A methionine near the end of a helix marks the middle of this site on UPF0102 protein HUU48_11065, from Bacteroidota. Leucine, isoleucine and arginine side chains line the same helix, and strands and a pair of tyrosines lie alongside.

The target sequence is: MAKHNTLGLRGEILAQRFLMGKGYNILATNWRLQKFELDIVAEYMNELVVVEVKTRSTRHFGDAQLMVSEKKQQHLVNGAQAYIEAYQIELPCRFDIISIYPNENNRVEHFENAFGPQW

The starting design, a 70-residue minibinder, is: RISFAEELRMAIEIYSDPDERQVEALDIAERYLEESEEPEEEEEEDISEFLNILANAFGEVRLARRRARQ

This is the structural model for those sequences.
Amino acid sequence: MAKHNTLGLRGEILAQRFLMGKGYNILATNWRLQKFELDIVAEYMNELVVVEVKTRSTRHFGDAQLMVSEKKQQHLVNGAQAYIEAYQIELPCRFDIISIYPNENNRVEHFENAFGPQW
Amino acid sequence: RISFAEELRMAIEIYSDPDERQVEALDIAERYLEESEEPEEEEEEDISEFLNILANAFGEVRLARRRARQ
């Protein structure tokens, strides 16, 4: 089973529904500009929240920033900057991770401020 | 059975607020997946693309409204 295609739609729905249930306002999903890609861009409590969605088989019990490599973190920071410039965002930015556990009935876990500088 | 796109279009005509439209779009998509036992890969890709386009369009409306309030 191709993880991207199967969990892609279900993962997109689960992550968005989870965030909206917590009061987040979704601004973009699968946002692409040039070589930049962002899974979810949202607004919450006057912050821009860039969310990376990951599928996992087991829970992460450590520092959440270790779930995303330093190289990937920089790519996401650069992508967020591109989004901020494209839409003239005047909100501080934070980076979250959502993990989806298909082997646990698609349970969703949310790691707020998982990595990256805030603007 | 009405297609996902037709059902979504009919439902969101009731709402003028992009926040409410986004919630309704996801509710419709989730119900569609729950009612489908094994949706085709092409159908899932089409639904995903449609949801992404709508989310981005609703997001632009939210950003425009935010700027207008300032």

All structures and outcomes here are computed, and none is measured in an assay. Each variant is made from, and compared with, the template, meaning the best design so far. Mutations are always in the binder.

After Gln22 to Ser, Ala29 to Val and Asn52 to Lys, how well does the binder bind? Probably far less well, and no reliable pose is found. In the template, Gln22 hydrogen-bonds to target Gln16 and rests on Met20, Ala29 grazes target Ile13, and Asn52 hydrogen-bonds to target Thr29. Replacing the amides may sacrifice those bonds, but the mutations cannot be judged separately.

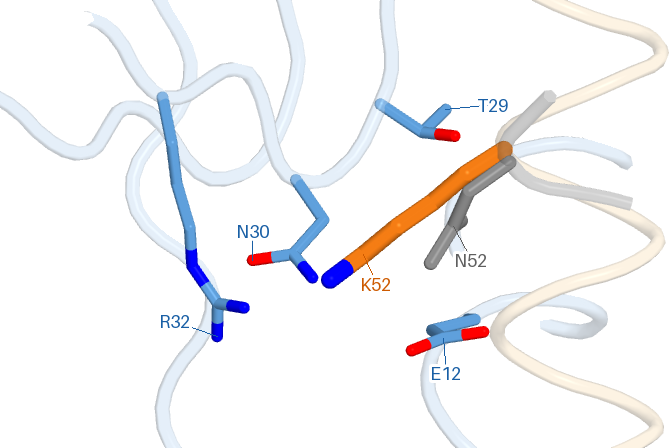
Asn52 to Lys, laid onto the earlier pose near target Glu12, Thr29, Asn30 and Arg32, with the old side chain gray, the new one orange and target residues blue. The close-ups each come from a single predicted structure, whose polar contacts are dashed; a bond that most other predictions lack is treated as absent in the text.

Does Gly59 to Leu reduce affinity for the target? Yes, predicted affinity falls sharply, with no dependable pose. Gly59, in the binder's third helix, just brushes target Ile26 and Leu27. A larger side chain may crowd a place where the helix passes close to the strand.

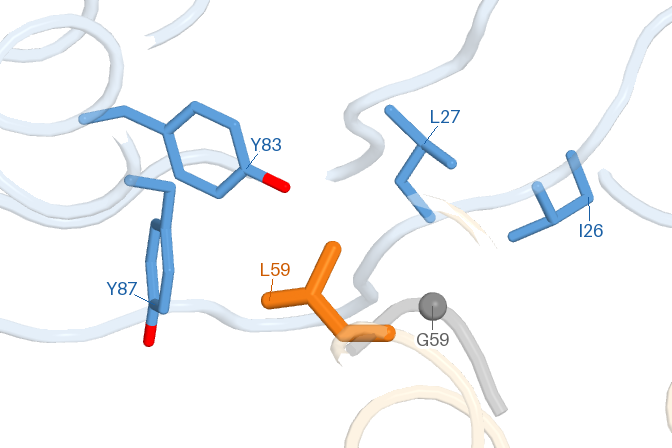
Gly59 to Leu, with target Ile26, Leu27, Tyr83 and Tyr87.

Do Ile47 to Val, Ala55 to Ser and Gln70 to Gly make the association less stable? Yes, it is predicted to be far less stable, and the binder's placement becomes uncertain. Ile47 lies against target Leu9 and Ala55 against target Thr29, while the terminal Gln70 hardly reaches target Glu90. Shortening one nonpolar contact and making another polar could both cost something.

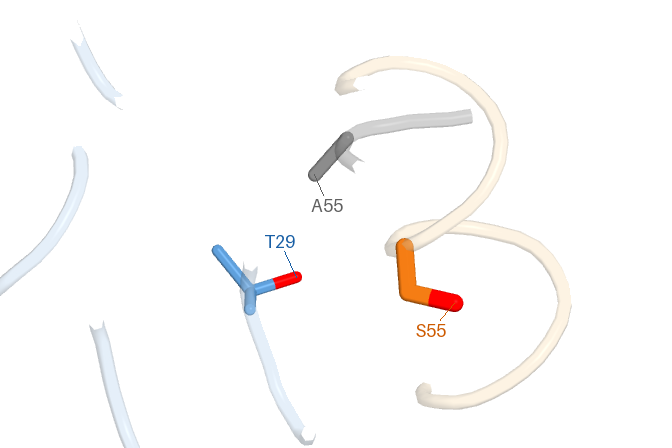
Ala55 to Ser, with target Thr29.

How well does the binder bind after Asn56 to Trp? Probably much less well, with no trustworthy pose. Asn56 sits against target Ala28 and hydrogen-bonds to the backbone of Thr29. A bulky indole is unlikely to fit the space or reproduce the bond of that small amide.

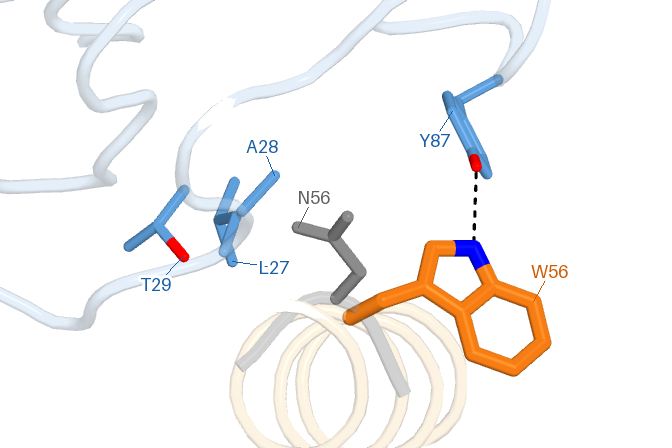
Asn56 to Trp, with target Leu27, Ala28, Thr29 and Tyr87.

Does Leu33 to Pro lower affinity? Yes, it seems to drop steeply, and the model cannot place the binder with confidence. Leu33, in the binder's second helix, leans on target Leu9 and Arg10. Proline has less reach and no backbone amide hydrogen, so it probably disturbs both the contact and the helix.

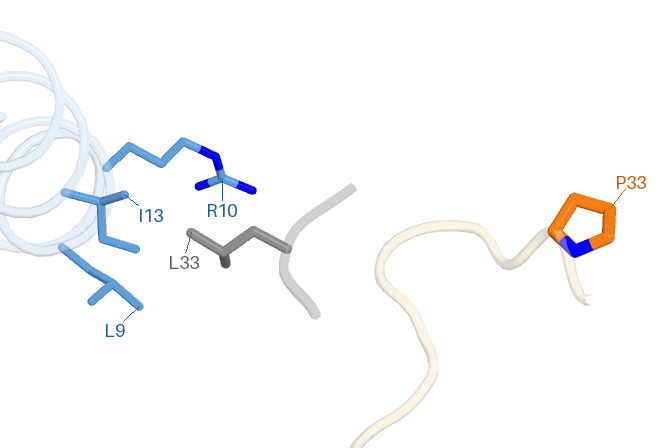
Leu33 to Pro, laid onto the earlier pose near target Leu9, Arg10 and Ile13.

Does Ile47 to Met destabilize the association? No, the modelled association becomes more stable. Methionine meets target Leu9 as isoleucine does, perhaps adapting better through its flexibility. Binder Gln22 gains contact with target Ile26, while binder Ser48 loses its hydrogen bond to target Glu12. The contacts offer no clear explanation, but Met47 enters the template.

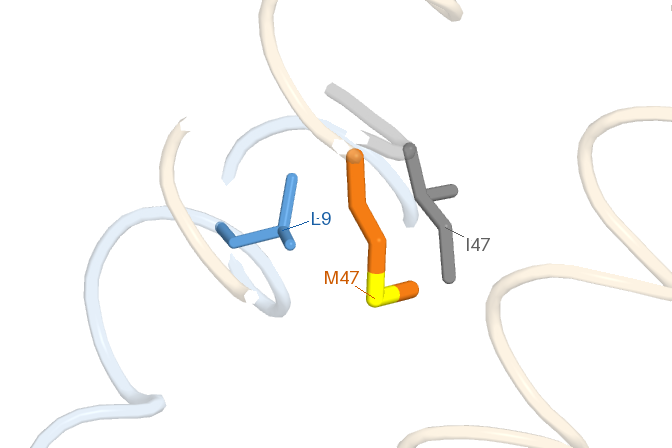
Ile47 to Met, with target Leu9.

With Ala55 to Asn, Gly59 to Trp and Arg66 to Leu, how well does it bind? Probably far less well. Asn55 gains a hydrogen bond to target Thr29, and Trp59 lies on target Leu27. Leu66 keeps the contact with target Leu91 but loses the arginine's salt bridge to Glu43 and hydrogen bond to Asn46. Although binder Arg69 picks up a bridge to Glu43, binder Glu60 loses its bond to target Tyr87. Bulk at 59 may again be costly, though this variant does not isolate it.

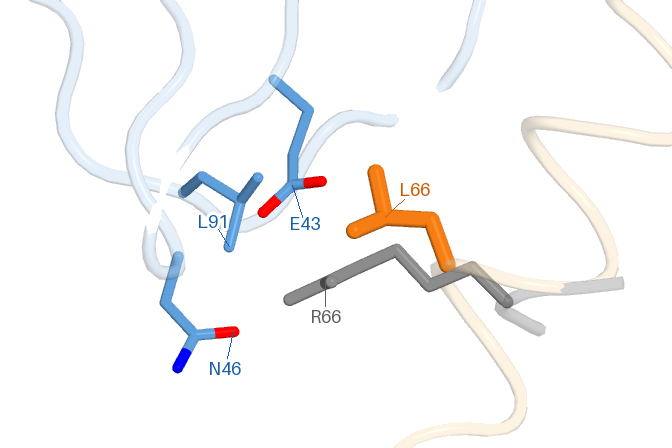
Arg66 to Leu, with target Glu43, Asn46 and Leu91.

Do Gln22 to Pro, Glu60 to Lys and Leu63 to Glu reduce affinity? Yes, computed affinity drops greatly, and no convincing pose emerges. Proline enters a helix where Gln22 meets target Gln16, Met20 and Ile26. Lysine replaces a hydrogen-bond partner of target Tyr87, and a carboxylate replaces a leucine nestled against target Leu27, Tyr87 and Ile89. Any of these could contribute.

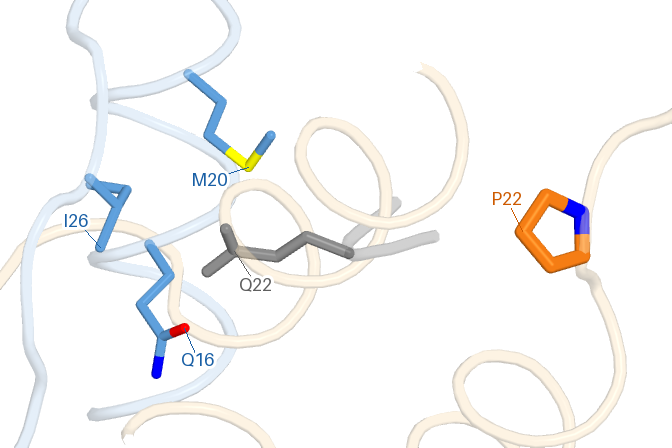
Gln22 to Pro, laid onto the earlier pose near target Gln16, Met20 and Ile26.

Does Asp19 to Arg make the association less stable? Yes, far less stable in the prediction, which gives no reliable pose. Asp19 only skims target Met20, so its contacts do not explain the size of this loss.

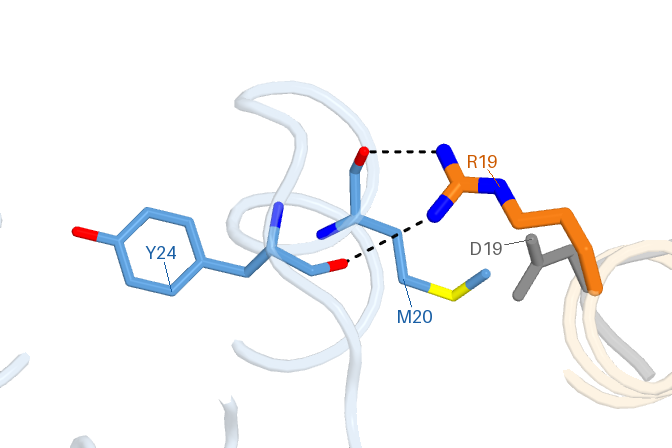
Asp19 to Arg, with target Met20 and Tyr24.

How well does the binder bind after Glu45 to Arg and Phe58 to Asn? Probably better than before. Neither position touches the target consistently, before or after, so the effect may be indirect. Binder Ser48 regains its bond to target Glu12, and the backbone of binder Leu26 bonds to target Arg17, while binder Arg62 loses its bond to the backbone of target Ile26. Both mutations are carried forward.

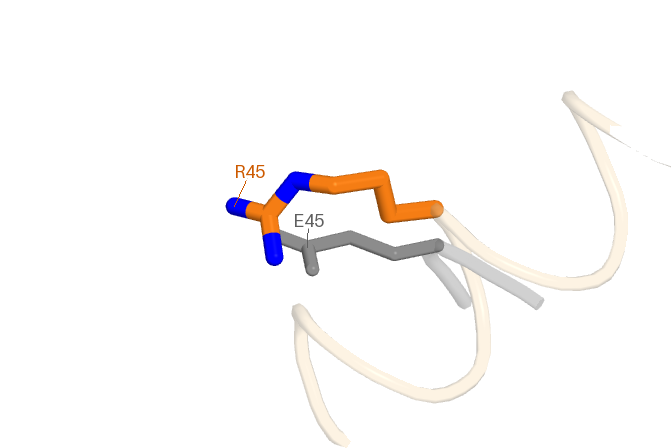
Glu45 to Arg, with no target residue close enough to draw.

Do Glu30 to Gly, Glu44 to Leu and Met47 to Ile lower affinity? No, affinity is predicted to rise. Gly30 gives up a salt bridge to target Arg17, and the restored Ile47 leaves target Leu9 and just grazes Ile13. Leu44 covers target Thr6 as well as Leu9, a nonpolar patch that plausibly suits it better than glutamate. Binder Val23 and Leu26 also settle onto target Met20. All three mutations join the template.

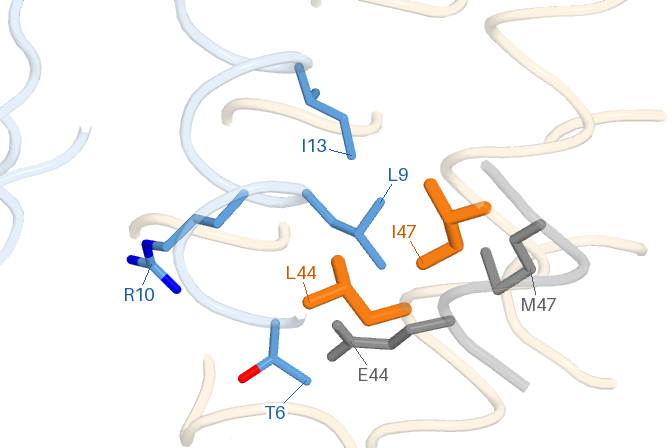
Glu44 to Leu and Met47 to Ile, with target Thr6, Leu9, Arg10 and Ile13.

Do Asp19 to Arg, Gln22 to Leu and Ser36 to Asn destabilize the association? No, computed stability increases. Arg19 now lies along target Met20, Leu22 takes over the glutamine's contact with it, and Asn36, in a loop, brushes target Arg10. Binder Asn58 gains hydrogen bonds to target Asn25 and the backbone of Ile26, while binder Asn56 loses its bonds to target Thr29. A more nonpolar cover for the methionine may help. Arg19 fares very badly alone on an earlier template, so its effect seems to depend on context. This variant becomes the template.

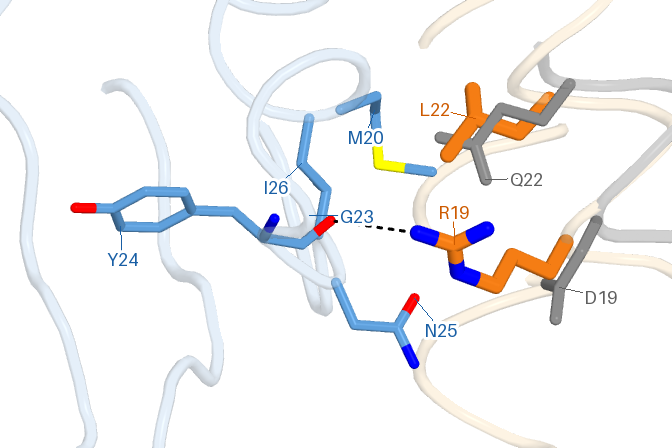
Asp19 to Arg and Gln22 to Leu, with target Met20, Gly23, Tyr24, Asn25 and Ile26.

After Glu37 to Tyr and Leu44 to Asp, how well does it bind? Probably far less well, and the pose shifts. Tyr37 loses the glutamate's faint contact with target Arg10, and Asp44 no longer holds target Thr6 and Leu9. Binder Leu33 also loses its backbone bond to Arg10. A short, charged side chain is likely a poor match for the patch that Leu44 covers, though the tyrosine may share the blame.

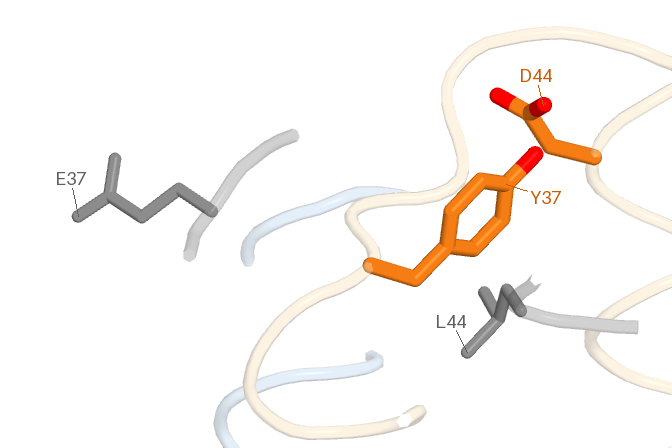
Leu44 to Asp and Glu37 to Tyr, with the old binder laid onto the new pose and no target residue close enough to draw.

Does Arg62 to Thr reduce affinity? No, predicted affinity holds about steady. Threonine gives up the salt bridge to target Glu43 but stays against Leu27 and hydrogen-bonds to Asn25, which may compensate. The template keeps Arg62.

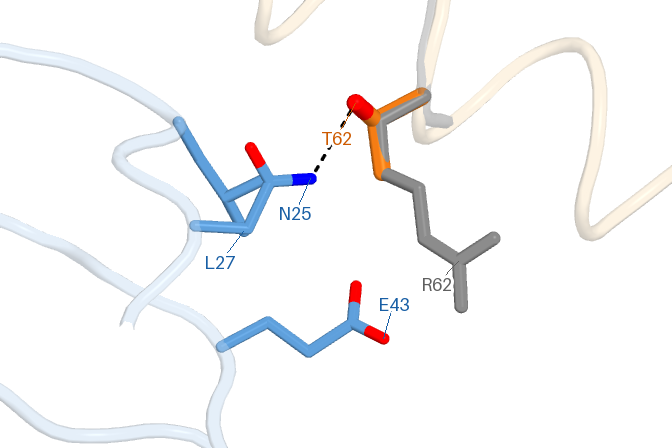
Arg62 to Thr, with target Asn25, Leu27 and Glu43.

Do Leu33 to Phe, Asn58 to Arg and Arg62 to Tyr make the association less stable? Yes, modelled stability falls. Phe33 extends to target Leu14 but loses the backbone bond to Arg10. Arg58 keeps the asparagine's hydrogen bonds, and Tyr62 trades the salt bridge with target Glu43 for a hydrogen bond. Elsewhere, binder Asn52 loses its bond to the backbone of target Thr29, and binder Arg31 comes close to target Arg17. Those losses and the like charges may outweigh the broader contact.

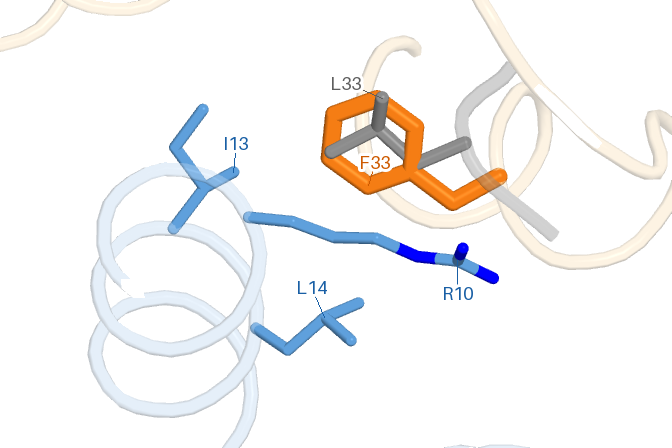
Leu33 to Phe, with target Arg10, Ile13 and Leu14.

How well does the binder bind after Glu37 to Pro and Leu63 to Arg? Probably about as well as before. Pro37, in a loop, skims target Arg10 as glutamate does. Arg63 stays against target Tyr87, presumably through its long aliphatic stem, and adds a hydrogen bond to Tyr83. Neither mutation is kept.

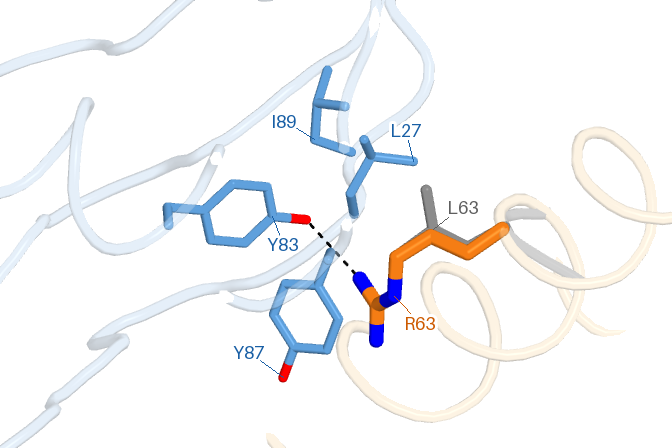
Leu63 to Arg, with target Leu27, Tyr83, Tyr87 and Ile89.

The best design overall carries Arg19, Leu22, Gly30, Asn36, Leu44, Arg45 and Asn58. It is predicted to bind far better than the start, with a confidently modelled interface.

Its sequence is: RISFAEELRMAIEIYSDPRERLVEALDIAGRYLEENEEPEEEELRDISEFLNILANANGEVRLARRRARQ

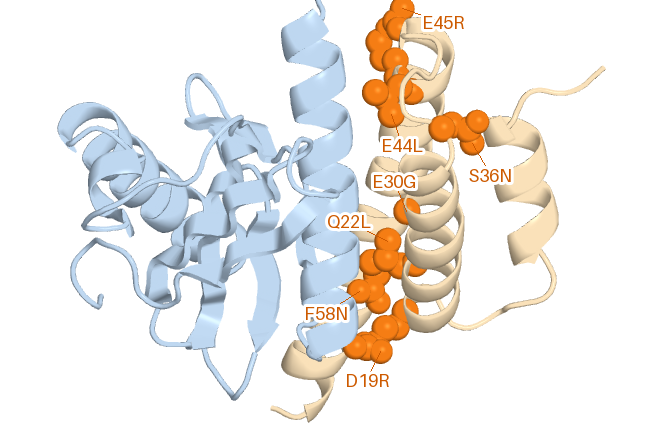
The final complex, with the target pale blue, the binder pale orange and side chains that differ from the start as orange spheres.

What, then, does this target want? Along its helix, the predictions favor nonpolar cover. Binder Leu22, Val23, Leu26 and the stem of Arg19 gather around target Met20, binder Leu33 and Leu51 meet target Ile13, and binder Leu44 covers target Thr6 and Leu9. Along the strand they favor compact side chains, with binder Ala55 against target Thr29 and amides at 52 and 58 bonding to Thr29, Asn25 and the Ile26 backbone.

Salt bridges join binder Glu34 to target Arg17, and binder Arg62 and Arg66 to target Glu43, although threonine serves about as well at 62. Position 63 appears to accept leucine or arginine against target Tyr87. The predictions argue against bulky residues at 56 and 59 and proline at 33. Less certainly, since those mutations come in groups, they also disfavor proline at 22 and acidic side chains at 44 and 63.